The target is an N-terminal Ras-GEF domain-containing protein from the Terrabacteria group, possibly one domain of it.

Target sequence: MNAITLYTRKQGEATSFEFNVFDNQFATENLAVRKVLMAMLESVRHTLTVLEIEYNDSMLVEKVGAKKAGELLRFLGATKENSQEHRSNDIVVSRSFRTALTDERYDYFYNLTDIAQLSHYRLKAGDEDRIVFYFTRYLQLIAPDQQSHDTFLNKLESFSLPYKLVPIK

Starting minibinder: MSKKEKLRKEARKIIKKHNGKYKKEIKKLAKKAKLKKVLDGKLSEVANDVMARLHKKGFRDYTTPEDRADVVDVIQDLFLN

All structures and binding changes described here are computational predictions, not experimental observations.

What does Y62W, in the loop between the binder's second and third helices, do to the starting design? The mutant ties with it by the score, so the start remains the working design. Both tyrosine and tryptophan only graze target F135, and binder T63 loses its backbone hydrogen bond to target R122. The larger ring appears to find no extra surface to cover.

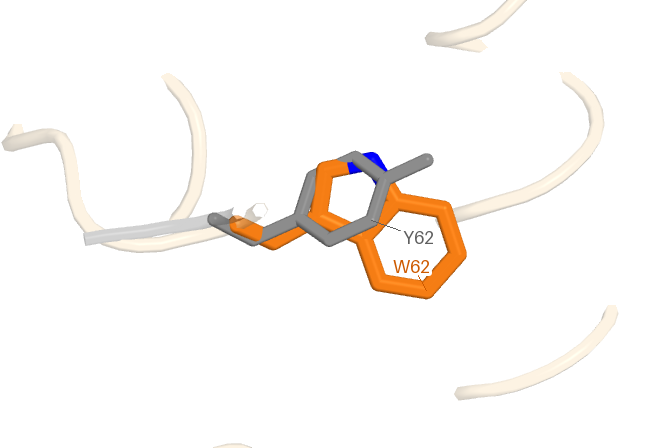
Y62W, with the old side chain in gray and the new in orange; target residues, blue in the close-ups, are too distant to be drawn here. Throughout, dashed lines are the polar contacts of just the one model drawn; a bond that most other predictions lack is treated as absent in the text.

How does the binder respond to P65N in helix 3? It underperforms badly in silico, and proline stays. P65 rests against target E54 and H86, whereas the asparagine mutant cannot be placed reliably, leaving its contacts unknown. Proline may contribute both a compact packing surface and a backbone rigidity that asparagine lacks.

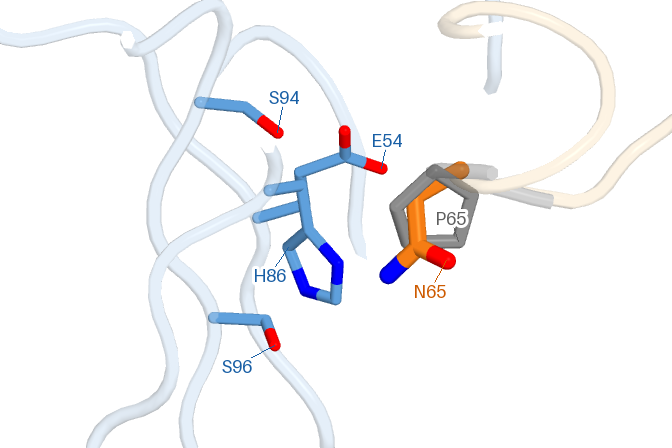
P65N with target E54, H86, S94 and S96.

What follows from S44V in helix 2? The score is essentially unchanged, and the mutation is not kept. Serine lies against target N56 and hydrogen-bonds to the backbone of target V93. Valine has no hydroxyl and instead packs against target N56, M59 and V93, while binder D40 and L43 lose contact with target V92 and I91, respectively. The gains and losses plausibly cancel.

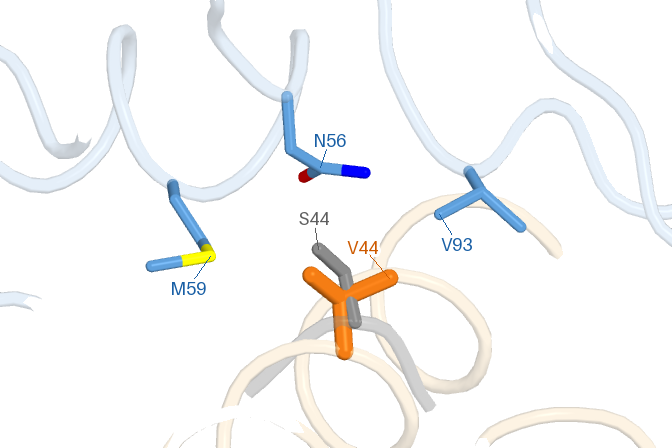
S44V with target N56, M59 and V93.

How does a longer acid in helix 2, D40E, compare? This mutant outperforms the working design in silico and replaces it. Glutamate retains aspartate's packing against target I91 and V92 and its hydrogen bond to the V92 backbone. Nearby, binder K36 and K37 gain salt bridges to target D90 and D57, respectively. These may outweigh two apparent costs: K37 comes near the positive target R95, and binder D73 loses a hydrogen bond to target N89.

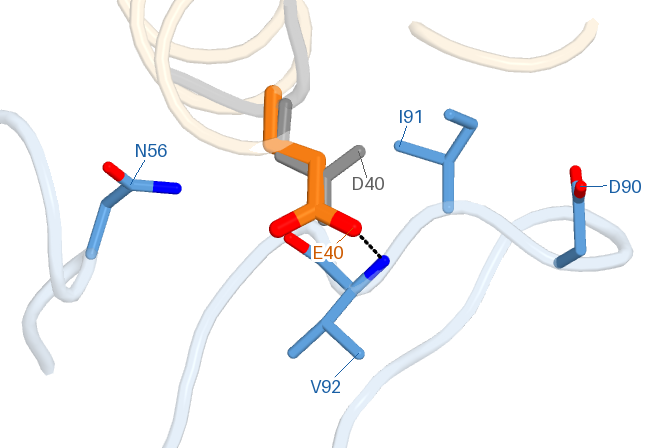
D40E with target N56, D90, I91 and V92.

With E40 in place, what does the charge reversal R68E do in helix 3? The result is inferior by the score and is set aside. Arginine packs against target E54 and H120, forming a salt bridge with the first and a hydrogen bond with the second. Glutamate touches target V93 but puts a negative charge beside E54, so repulsion probably replaces attraction. Binder K36 also loses its packing and salt bridge with target D90.

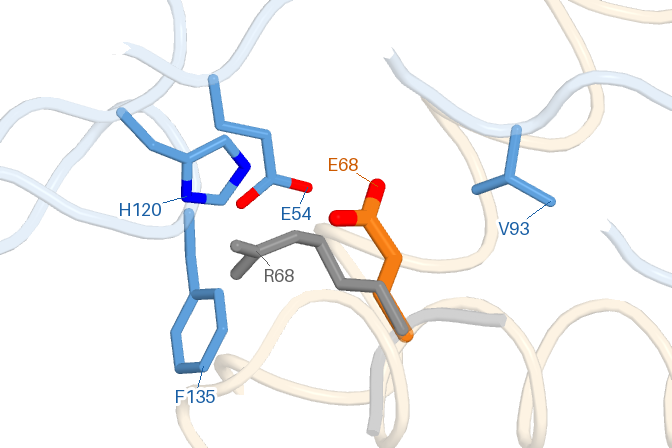
R68E with target E54, V93, H120 and F135.

And R68K, at the same position? Lysine is superior to arginine by the score and joins E40 in the working design. It preserves the salt bridge with target E54, gives up the contacts with target H120 and packs against target V93. Glutamate also traded H120 for V93, which suggests that positive charge is what separates the two mutants. Lysine's advantage over arginine may come from an easier fit for its smaller charged tip.

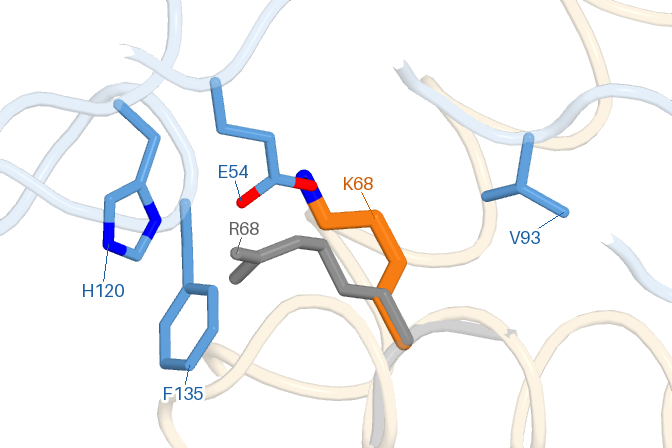
R68K with target E54, V93, H120 and F135.

What happens when M51Y puts an aromatic ring in helix 2? The mutant is far inferior by the score, so methionine remains. M51 packs against target F135, and tyrosine extends this to target Y134 and Y138. Other contacts appear too, including a salt bridge from binder D61 to target R9. However, binder A52 loses its packing against F135 and its backbone hydrogen bond to Y138, and binder H55 no longer packs against target E18. The rigid ring seems to make its contacts at the expense of its neighbors' fit.

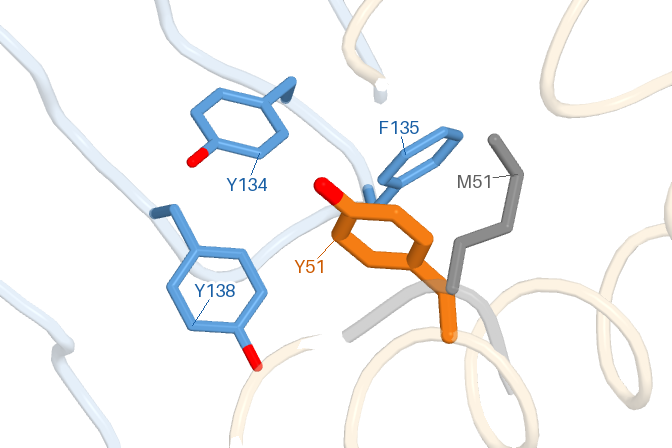
M51Y with target Y134, F135 and Y138.

Where does trimming a helix 2 side chain with E40A leave the binder? It underperforms in silico, and E40 is retained. Alanine only brushes target N56, I91 and V92, without glutamate's packing or its hydrogen bond to the V92 backbone. Binder K36 also loses its hydrogen bond to target D90, and binder K37 its salt bridge to target D57. Together with D40E, this suggests that both reach and a polar tip matter here.

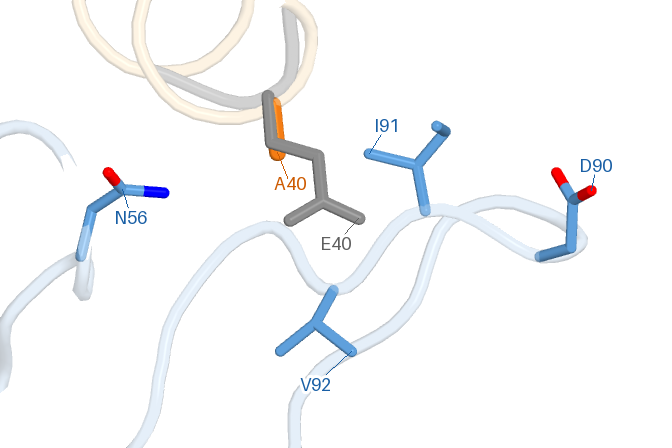
E40A with target N56, D90, I91 and V92.

How does K37R, a charge-preserving mutation in helix 2, fare? By the score, arginine is inferior, and lysine stays. K37 forms a salt bridge with target D57 despite lying near target R95. Arginine makes only glancing contact with target D57 and S58. Binder S44 regains a hydrogen bond to the backbone of target V93, but this apparently does not pay for the missing ion pair.

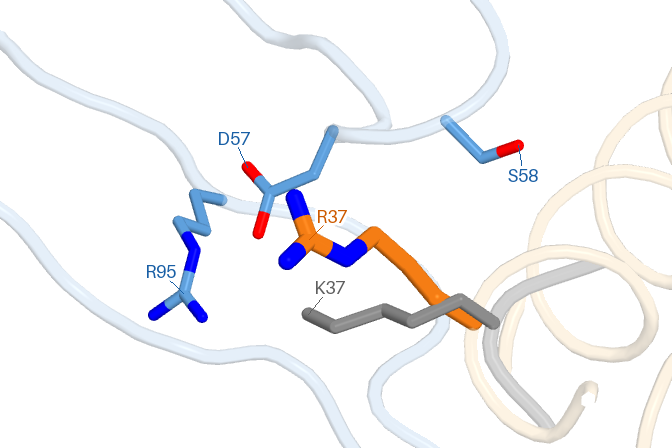
K37R with target D57, S58 and R95.

What is the effect of D73I, which places a hydrophobic residue in helix 3? In silico the mutant underperforms, and it is dropped. Aspartate hydrogen-bonds to target S88 through both backbone and side chain, while isoleucine merely leans on it. Binder Q76 loses its own hydrogen bond to S88, and binder K56 its salt bridge to target D23. New contacts, such as binder E45 against target M59, do not seem to compensate. S88 probably prefers polar partners.

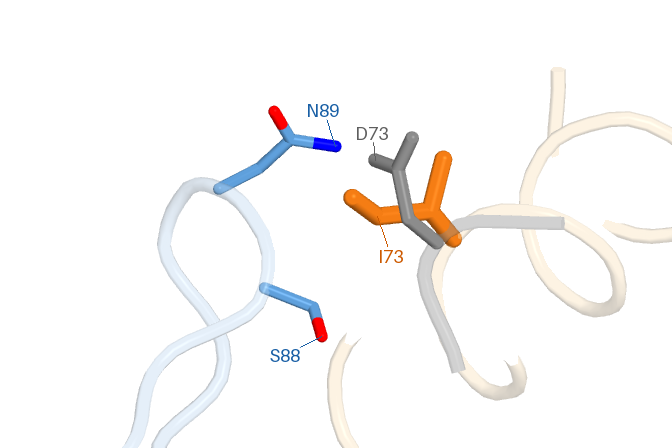
D73I with target S88 and N89.

What comes of adding a positive charge to helix 2 with V38K? The mutant outperforms the working design in silico, and K38 is carried forward with E40 and K68. Valine and lysine alike scarcely reach target S58, so the contacts do not explain the gain. One possibility is that lysine, which favors helices more than valine does, steadies this stretch of the binder.

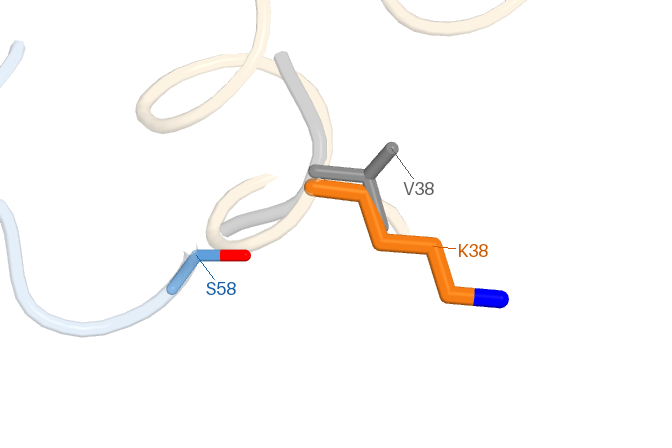
V38K with target S58.

How does the binder take D49L in helix 2? It performs about equally in silico, and the working design keeps aspartate. D49 forms a salt bridge with target R137, which leucine hardly touches. That ion pair may be worth little overall, as often happens when water competes for the charges.

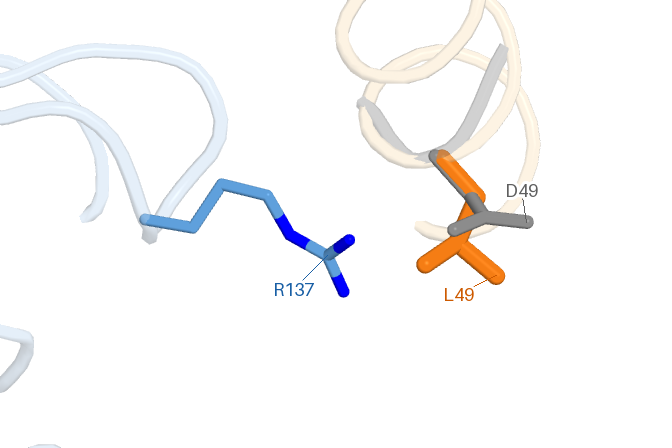
D49L with target R137.

What does K36R, also in helix 2, change? By the score the mutant is on a par with the working design, so K36 remains. Both residues pack against target D90 and hydrogen-bond to its backbone. Arginine loses the D90 salt bridge but adds packing against target I91. Elsewhere, binder D73 gains a backbone hydrogen bond to target S88, and binder K56 loses its salt bridge to target D23. The exchange appears roughly even.

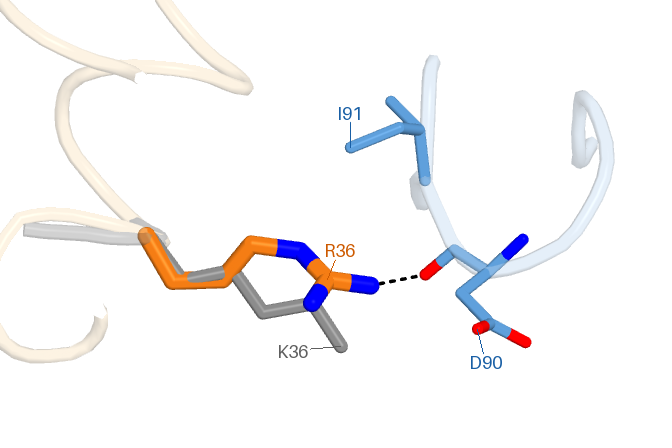
K36R with target D90 and I91.

What results from removing a negative charge in helix 3 with E66N? The mutant is inferior by the score and is not adopted. Either side chain only skims target H86, so the contacts offer no explanation. Asparagine's low helix propensity could be responsible.

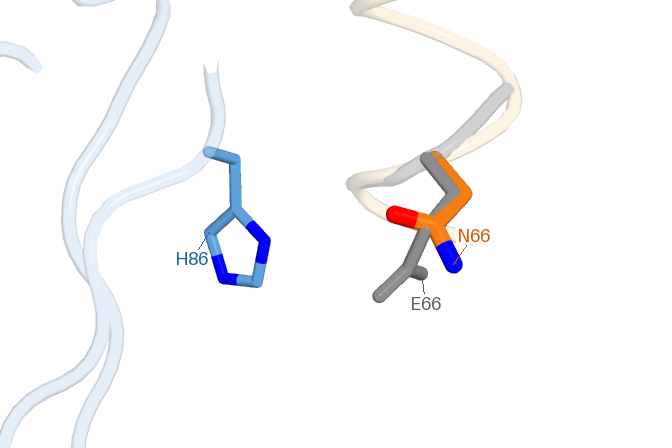
E66N with target H86.

How does L39K, which adds a positive charge to helix 2, turn out? It underperforms by a wide margin in silico, and leucine stays. Leucine makes only faint contact with target I91, whereas lysine packs against it. Yet binder K36 loses its packing and salt bridge with target D90 and ends up near the positive target R87. A backbone hydrogen bond gained between binder D73 and target S88 does not rescue the mutant. Leucine may support the binder's own hydrophobic packing and thereby help position K36.

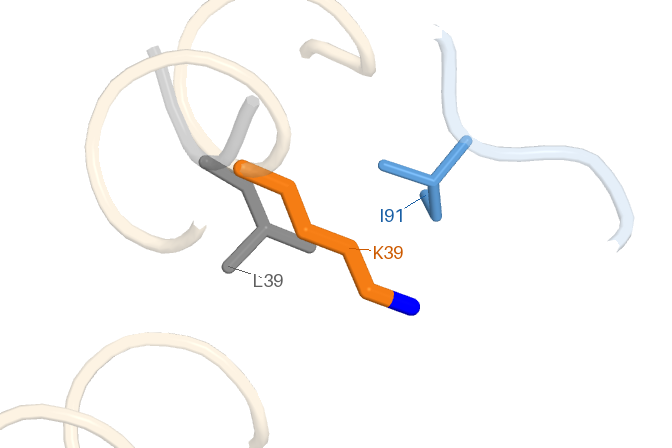
L39K with target I91.

The best design overall carries V38K, D40E and R68K. It is far superior to the start by the score, and its interface is predicted with confidence.

Final sequence: MSKKEKLRKEARKIIKKHNGKYKKEIKKLAKKAKLKKKLEGKLSEVANDVMARLHKKGFRDYTTPEDKADVVDVIQDLFLN

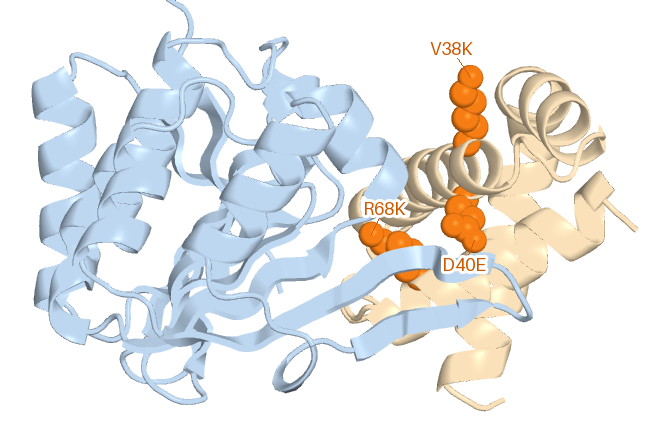
The whole final complex, with the target in pale blue, the binder in pale orange and the side chains from V38K, D40E and R68K as orange spheres.

Against this target, the predictions favor a binder that combines well-placed charges with snug packing along helices 2 and 3. In helix 2, they favor glutamate at 40 against target I91 and V92, lysine at 37 facing target D57, and either lysine or arginine at 36 beside target D90. Flexible methionine suits position 51 against target F135, with binder A52 and H55 covering the same aromatic patch. In helix 3, they favor proline at 65 against target E54 and H86, lysine at 68 paired with E54, and a hydrogen-bonding residue such as aspartate at 73 for target S88.

Binder positions with little direct contact also count, with lysine preferred at 38, leucine at 39 and glutamate at 66, while 44, 49 and 62 tolerate the replacements tried. For predicted binding, the main things to avoid are asparagine in place of P65, a bulky tyrosine at 51 and lysine at 39. An acid at 68, alanine at 40, arginine at 37, isoleucine at 73 and asparagine at 66 are also disfavored.